Designing a minibinder against Rhodopirellula thioredoxin

The target was a thioredoxin from Rhodopirellula, possibly a single domain of the full protein. Its site consisted of an exposed strand edge flanked by largely hydrophobic patches.

Target sequence: MEEDKPLMVVVGAPWCPACETLKKTTIANMQNSGELDGVSVALVDRDAEPELAKTLMENEKMIPQIILYSKTEDGRWSRRKLTGYQPVQPVRSLIKRVTATLGRG

Starting binder, 80 residues: MSSNFVILTGKEASEVFKRVLKRVAERAKEKPEEELEQEAEQALQELEQEGEGAVAKLTQEARKALVLLIPILIALKRKA

Folding the sequences together gives this model.
């Protein structure tokens, strides 16, 4: 059975204080605790990558966006997101939901 | 320090991402979503063999994230 890591995409900008706080506290804490070991994390700068960010955010305009992609058994990607600054617990719950889905495969 | 951390904010990552996306979107226009990850991996390898310096600067984690993002973005664009 093949194991696919979910991909967490964080869309933000360096001028965005909430985005920097998210990266320096929530994301950093989860990385240090090992909660992100099974997750690929991509940080996307909205100003440096405007086309990529626009596609990832769809109709949303607020940053930061935390978007968790996971590959289902049929090879399709599921998408879940949180908008705005998030402490650890909502992000942990998001990852846990996706990881439980992958483990049922 | 991050072992699974990827930064897509540098010019190198942005350039590689755009080039891989373009190749996969053009070559795999009709391919099912499940095959796009392999196409993205192959396109990345092709750019590396072509001597694209930006690819050489990417960590393995950055390459993985790019490869995973390609199928997602193509699928999103197909819905638009």
């Amino acid at each position: 059975m093949e194991e696919d890591k979910p991909l967490m995409v964080v869309v933000g900008a360096p001028w965005c204080p909430a985005c920097e706080t998210l990266k320096k506290t929530t994301i950093a804490n989860m990385q240090n605790s090992g909660e992100l070991d099974g997750v690929s994390v991509a940080l996307v700068d909205r100003d440096a990558e405007p086309e990529l960010a626009k596609t990832l955010m769809e109709n949303e305009k607020m940053i930061p966006q935390i978007i968790l992609y996971s590959k289902t058994e049929d090879g399709r990607w599921s998408r879940r997101k949180l908008t705005g600054y998030q402490p650890v617990q909502p992000v942990r719950s998001l990852i846990k939901r996706v990881t439980a889905t992958l483990g049922r495969g | 320090m991050s072992s699974n951390f990827v930064i897509l904010t540098g010019k190198e990552a942005s350039e590689v991402f755009k080039r891989v996306l373009k190749r996969v979107a053009e070559r795999a226009k009709e391919k099912p979503e499940e095959e796009l990850e392999q196409e993205a991996e192959q396109a990345l390898q092709e750019l590396e063999q072509e001597g694209e310096g930006a690819v050489a600067k990417l960590t393995q984690e950055a390459r993985k994230a790019l490869v995973l993002l390609i199928p997602i973005l193509i699928a999103l664009k197909r819905k638009a």

All structures and binding outcomes here were computational estimates, and none was measured.

Initially, the binder's short strand paired with the backbone of target V41 and L43. Binder F5 lay against target I27, Q31, V41 and L43, the binder's first helix met target E49 and L52, and its fourth helix covered a surface including target L7, Y69 and W77. Each round applied several swaps to the current lead, the best design so far.

Round 1. The first swaps were I7V, E37M and L69K. Binder I7 had touched target L43, E37 had formed a salt bridge with target K71, and L69 had rested on target L7. The combination was predicted to be harmful. No reliable pose emerged, but losing a charge pair and putting lysine on a hydrophobic patch were plausible costs.

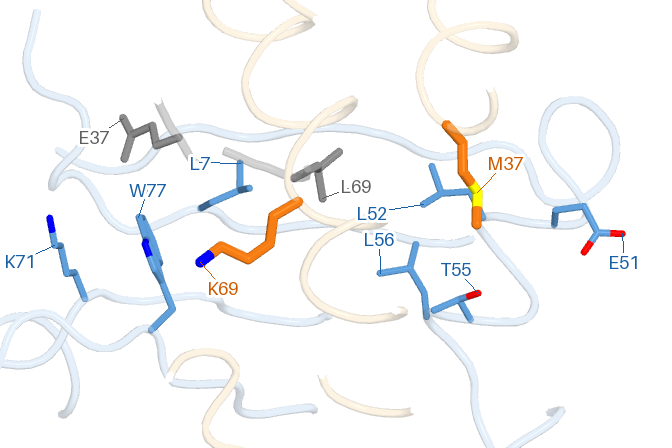
L69K and E37M near target L7, L56, K71 and W77, with old side chains gray, new ones orange and target residues blue. Dashes in these pictures mark polar contacts in a single prediction; only those that persist from model to model count as bonds in the text.

Round 2. L68D and I72R replaced two fourth-helix residues that lay against target W77, with I72 also reaching target Y69. These swaps were predicted to be damaging. The binder could not be placed with confidence, perhaps because charged groups lose favorable contact with water when buried.

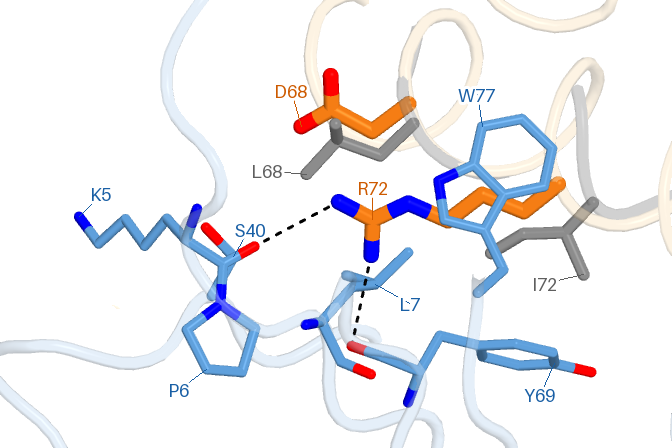
I72R and L68D beside target L7, Y69 and W77.

Round 3. M1N, E34Q and L69V came together. Binder M1 had no lasting contact, E34 touched target G75, and L69 met target L7. The set was predicted to be harmful, so the starting design remained the current lead. The pose was uncertain, although valine may have been too short to reach target L7.

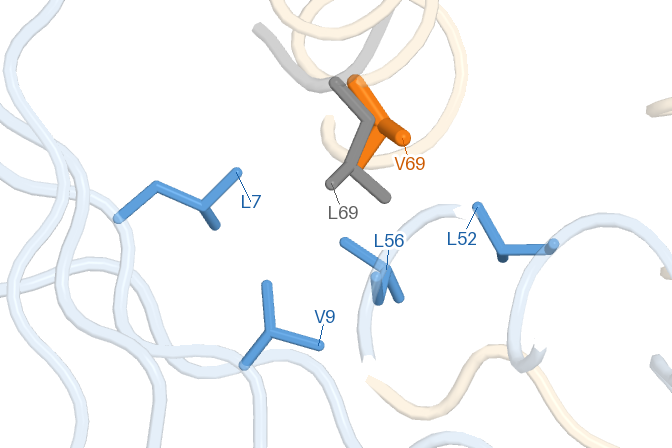
L69V among target L7, V9, L52 and L56.

Round 4. V6M changed a strand residue lying on target V41 and A42, and T9R changed a loop residue against target D45. The pair was predicted to be very helpful and became the current lead. In a shifted pose, M6 kept the backbone pairing and contacted target S40 and A42, while R9 only grazed the surface. Binder L8 gained a backbone hydrogen bond to target D45, and G10 and S14 gained bonds to target E49, although binder L73 lost its packing. Longer strand pairing may have explained the gain, but neither swap could be credited alone.

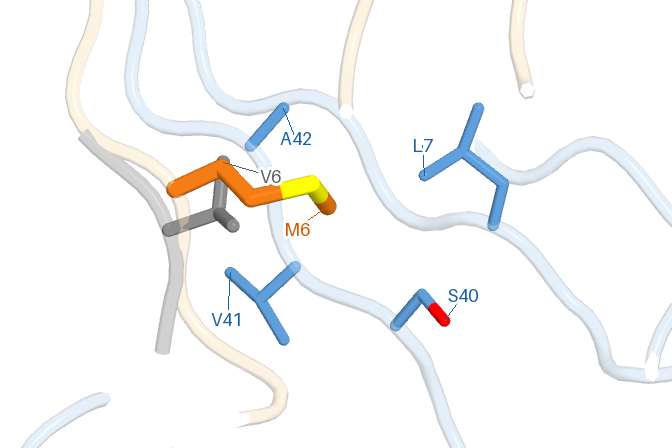
V6M beside target S40, V41 and A42.

Round 5. Next came F5Y, K11M and L68W. Binder F5 sat among target I27, Q31, L36, V41 and L43, whereas K11 and L68 made only glancing contacts. This variant was predicted to be severely damaging. No dependable pose showed why; a hydroxyl in the mostly nonpolar pocket or crowding by tryptophan could have contributed.

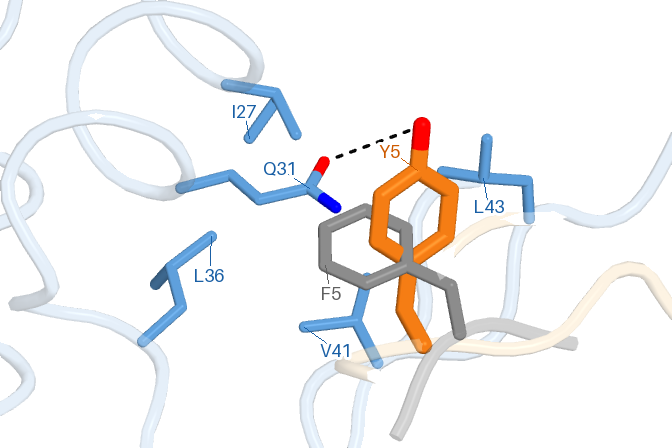
F5Y among target I27, Q31, L36, V41 and L43.

Round 6. F5I, M6V and L8I altered the pocket phenylalanine, the methionine on target S40 and A42, and the leucine on target V44 and E49. Together they were predicted to be very harmful. Backbone pairing survived and I8 reached target L52, but I5 missed target I27 and L36, and V6 lost the side-chain packing. Pairing alone apparently could not make up for a less well filled interface.

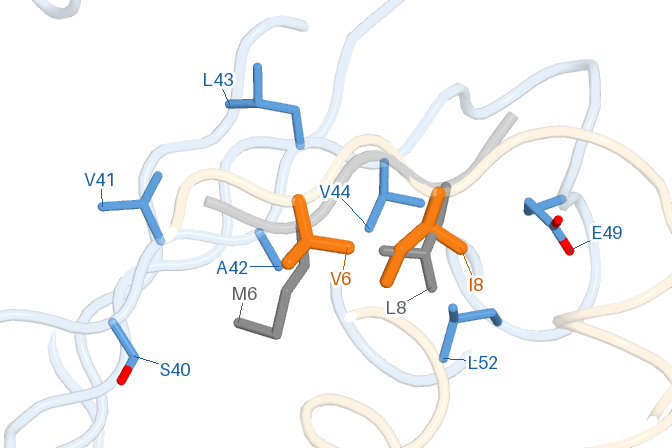
L8I and M6V along target S40, A42, V44, E49 and L52.

Round 7. M6V was combined with K79R, changing residues that touched target S40 and A42, and target R76, respectively. The result was predicted to be harmful. V6 retained target A42 but not S40. Binder R79 bonded to the backbone of target W77 while approaching the positive target R76, and binder E33 lost its links to target K71 and W77. Either reduced packing or charge repulsion may have mattered.

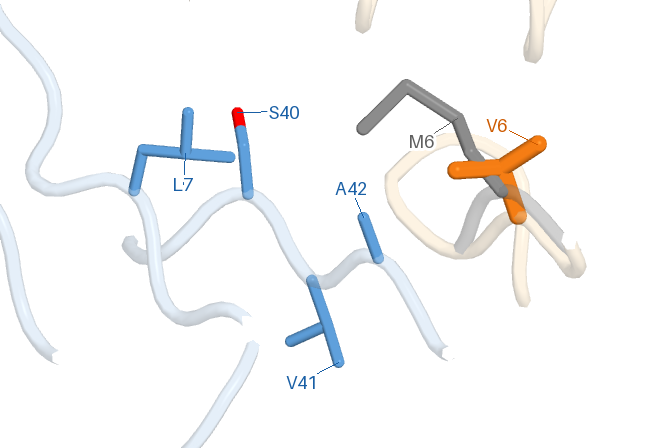
M6V beside target S40, V41 and A42.

Round 8. N4W and E33D replaced two polar residues. Binder N4 had hydrogen-bonded to the backbone of target L36, V39 and V41, while E33 engaged target K71 and W77. The swaps were predicted to be highly damaging. The binder adopted a different pose, with W4 against target V10, G12, C19, K23 and L43, and D33 without a stable partner. Losing those polar anchors probably helped displace it.

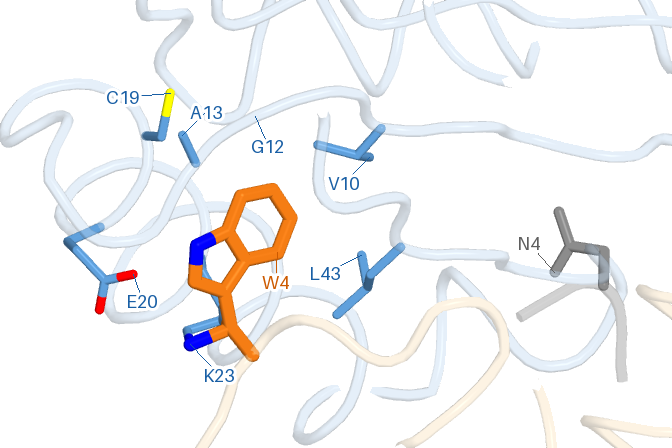
N4W near target V10, C19, E20 and K23, with the old binder laid onto the new pose.

Round 9. L8I and L68M changed the strand leucine on target V44 and E49 and a helix leucine that brushed target L7 and S40. This pair was predicted to be strongly harmful. Both new side chains added packing, yet the pose shifted, I8 lacked the backbone bond to target D45, and binder M6 and G10 lost contacts. Extra packing seemingly counted for less than the seating of the strand.

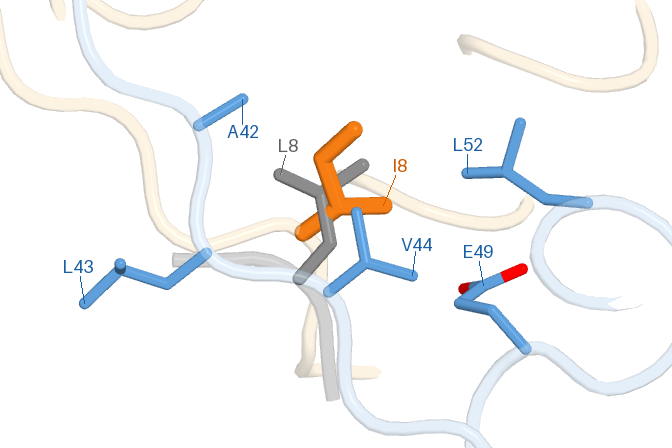
L8I beside target V44, E49 and L52.

Round 10. L8V shortened the same strand leucine, and L76F enlarged a residue lying on target Y69, W77 and S78. The changes were predicted to be damaging. V8 preserved the leucine's contacts and F76 added target R79, but binder M6 lost target S40 and binder S14 lost contacts with target E49. The cost may therefore have fallen on neighboring positions.

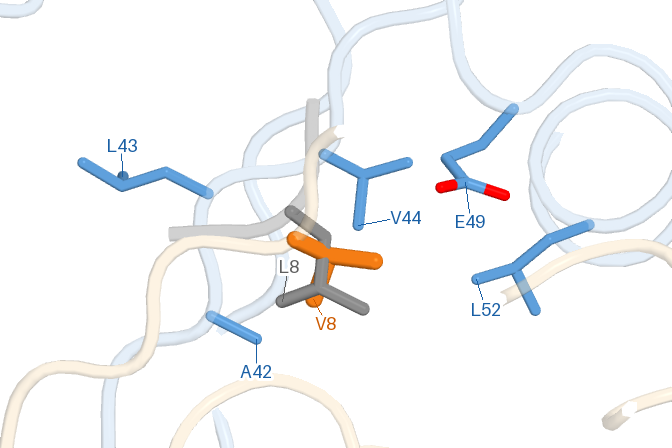
L8V near target L43, V44 and E49.

Round 11. R9G and A13E replaced peripheral residues: R9 skimmed target D45, A48 and E49, and A13 skimmed only the last. The pair was predicted to be highly advantageous and was carried forward. Neither new residue made substantial contact, but the pose shifted. Binder I7 now met target L43, L8 reached target L52, and K18 formed a salt bridge with target E49, while binder N4 and M6 gave up some contacts. Glycine's flexibility may have let the loop settle, though its effect was not separated from that of A13E.

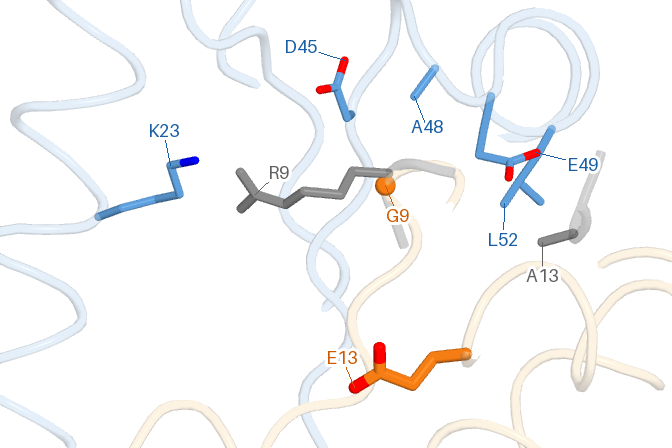
R9G and A13E near target D45, A48 and E49.

Round 12. F5I and L76F changed the pocket phenylalanine and a leucine now resting on target T55 and L56. Relative to the current lead, they were predicted to be very damaging. I5 lost target I27 and L36, F76 moved to target Y69, W77, S78 and R79, and the shifted binder lost its salt bridge to target E49. An underfilled pocket and a displaced helix were both possible causes.

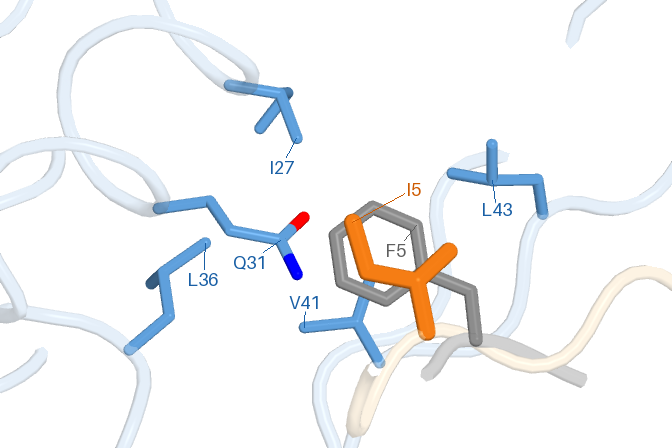
F5I among target I27, Q31, L36 and L43.

Round 13. F5I and L76F were applied to the same contacts again, joined by I7E at a strand position touching target L43. The trio was predicted to be severely harmful. E7 still touched target L43, but I5 again left part of the pocket uncovered and F76 abandoned target T55 and L56. A new salt bridge from binder E61 to target K5 apparently did not compensate.

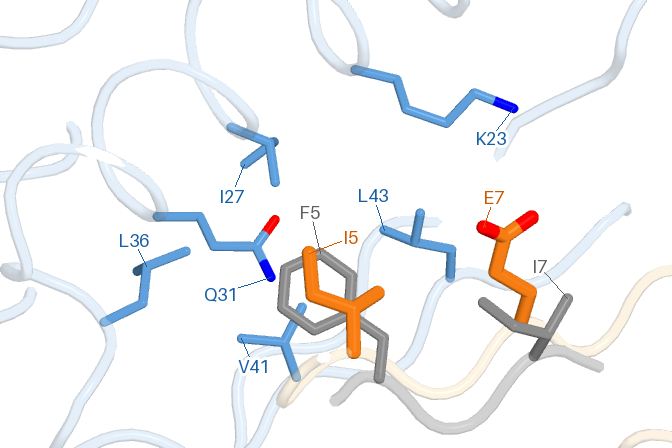
F5I and I7E near target K23, I27, L36 and L43.

Round 14. M1S and E34S accompanied L76F. Binder M1 lightly touched target Q31 and N32, E34 had no persistent partner, and L76 lay on target T55 and L56. This set was predicted to be very harmful. It yielded no trustworthy pose. Phenylalanine was the likeliest cause because it replaced the only substantial contact, but it was never tested alone.

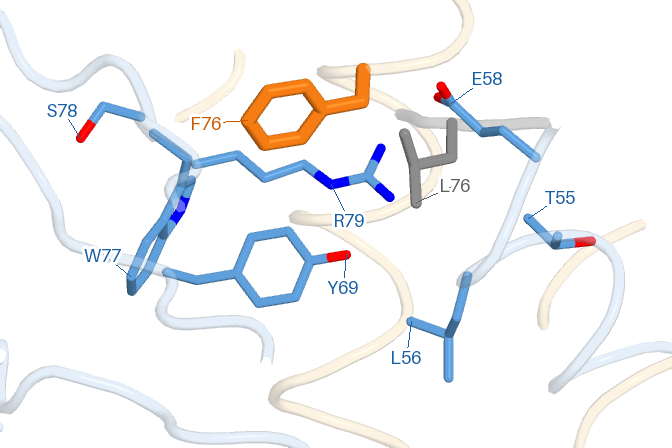
L76F near target T55, L56, Y69 and W77.

Round 15. M1S and S2N changed the binder's largely unengaged tip, while K18R changed the salt-bridge partner of target E49. The swaps were predicted to be helpful, and this design became the current lead. S1 and N2 made no lasting contacts, and R18 kept the bridge. Arginine can offer a carboxylate two hydrogen bonds, but the contacts did not explain the gain.

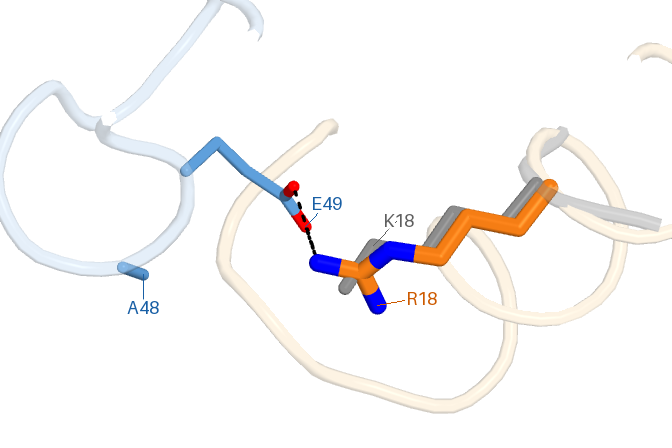
K18R beside target A48 and E49.

Round 16. F5E, F17R and L68Q replaced the pocket phenylalanine, another phenylalanine on target L52, and a leucine on target L7 and W77. The combination was predicted to be strongly damaging. R17 formed a salt bridge with target E49 and Q68 bonded to target K5 and S40, but E5 lost the pocket. The pose shifted, breaking backbone bonds from binder L8 and G10. New polar contacts probably could not repay the lost hydrophobic burial.

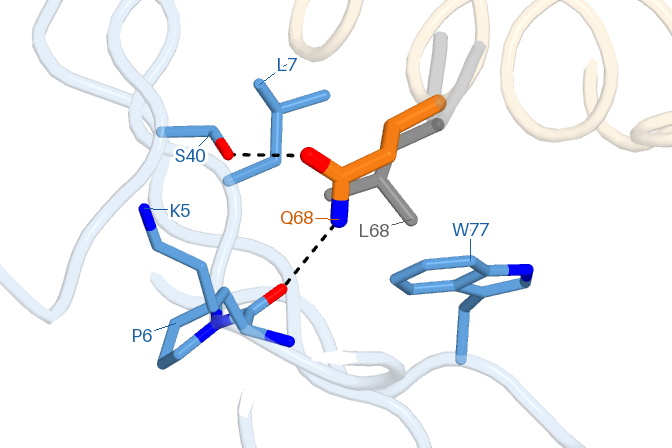
L68Q near target K5, L7, S40 and W77.

The best design came from round 15 and was predicted to bind far better than the start. It carried M1S, S2N, V6M, T9G (by way of arginine), A13E and K18R.

Final sequence: SNSNFMILGGKEESEVFRRVLKRVAERAKEKPEEELEQEAEQALQELEQEGEGAVAKLTQEARKALVLLIPILIALKRKA

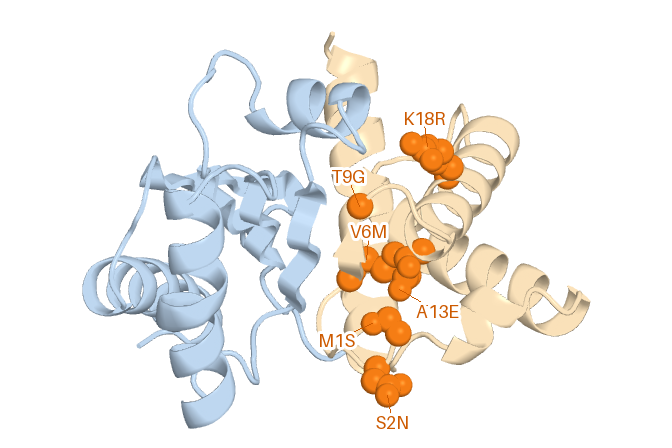
The final complex, with the target pale blue, the binder pale orange and side chains differing from the start as orange spheres.

The predictions favored a binder strand paired with target V41, L43 and D45, carrying methionine at position 6, isoleucine at 7 and leucine at 8. Beside it, they favored phenylalanine at 5, reaching target I27 and L36. A flexible glycine at 9 appeared suitable, with the backbone of binder G10, the polar S14 and a positive residue at 18 engaging target E49. Hydrophobic binder residues F17, L68, L69, I72, L73 and L76 covered target L7, L52, T55, Y69 and W77.

Because swaps always came in groups, these preferences remained inferences. The predictions disfavored designs that replaced binder F5, put tryptophan at 4, used valine at 6 or beta-branched residues at 8, enlarged 76 to phenylalanine, or placed charges on the hydrophobic contact face.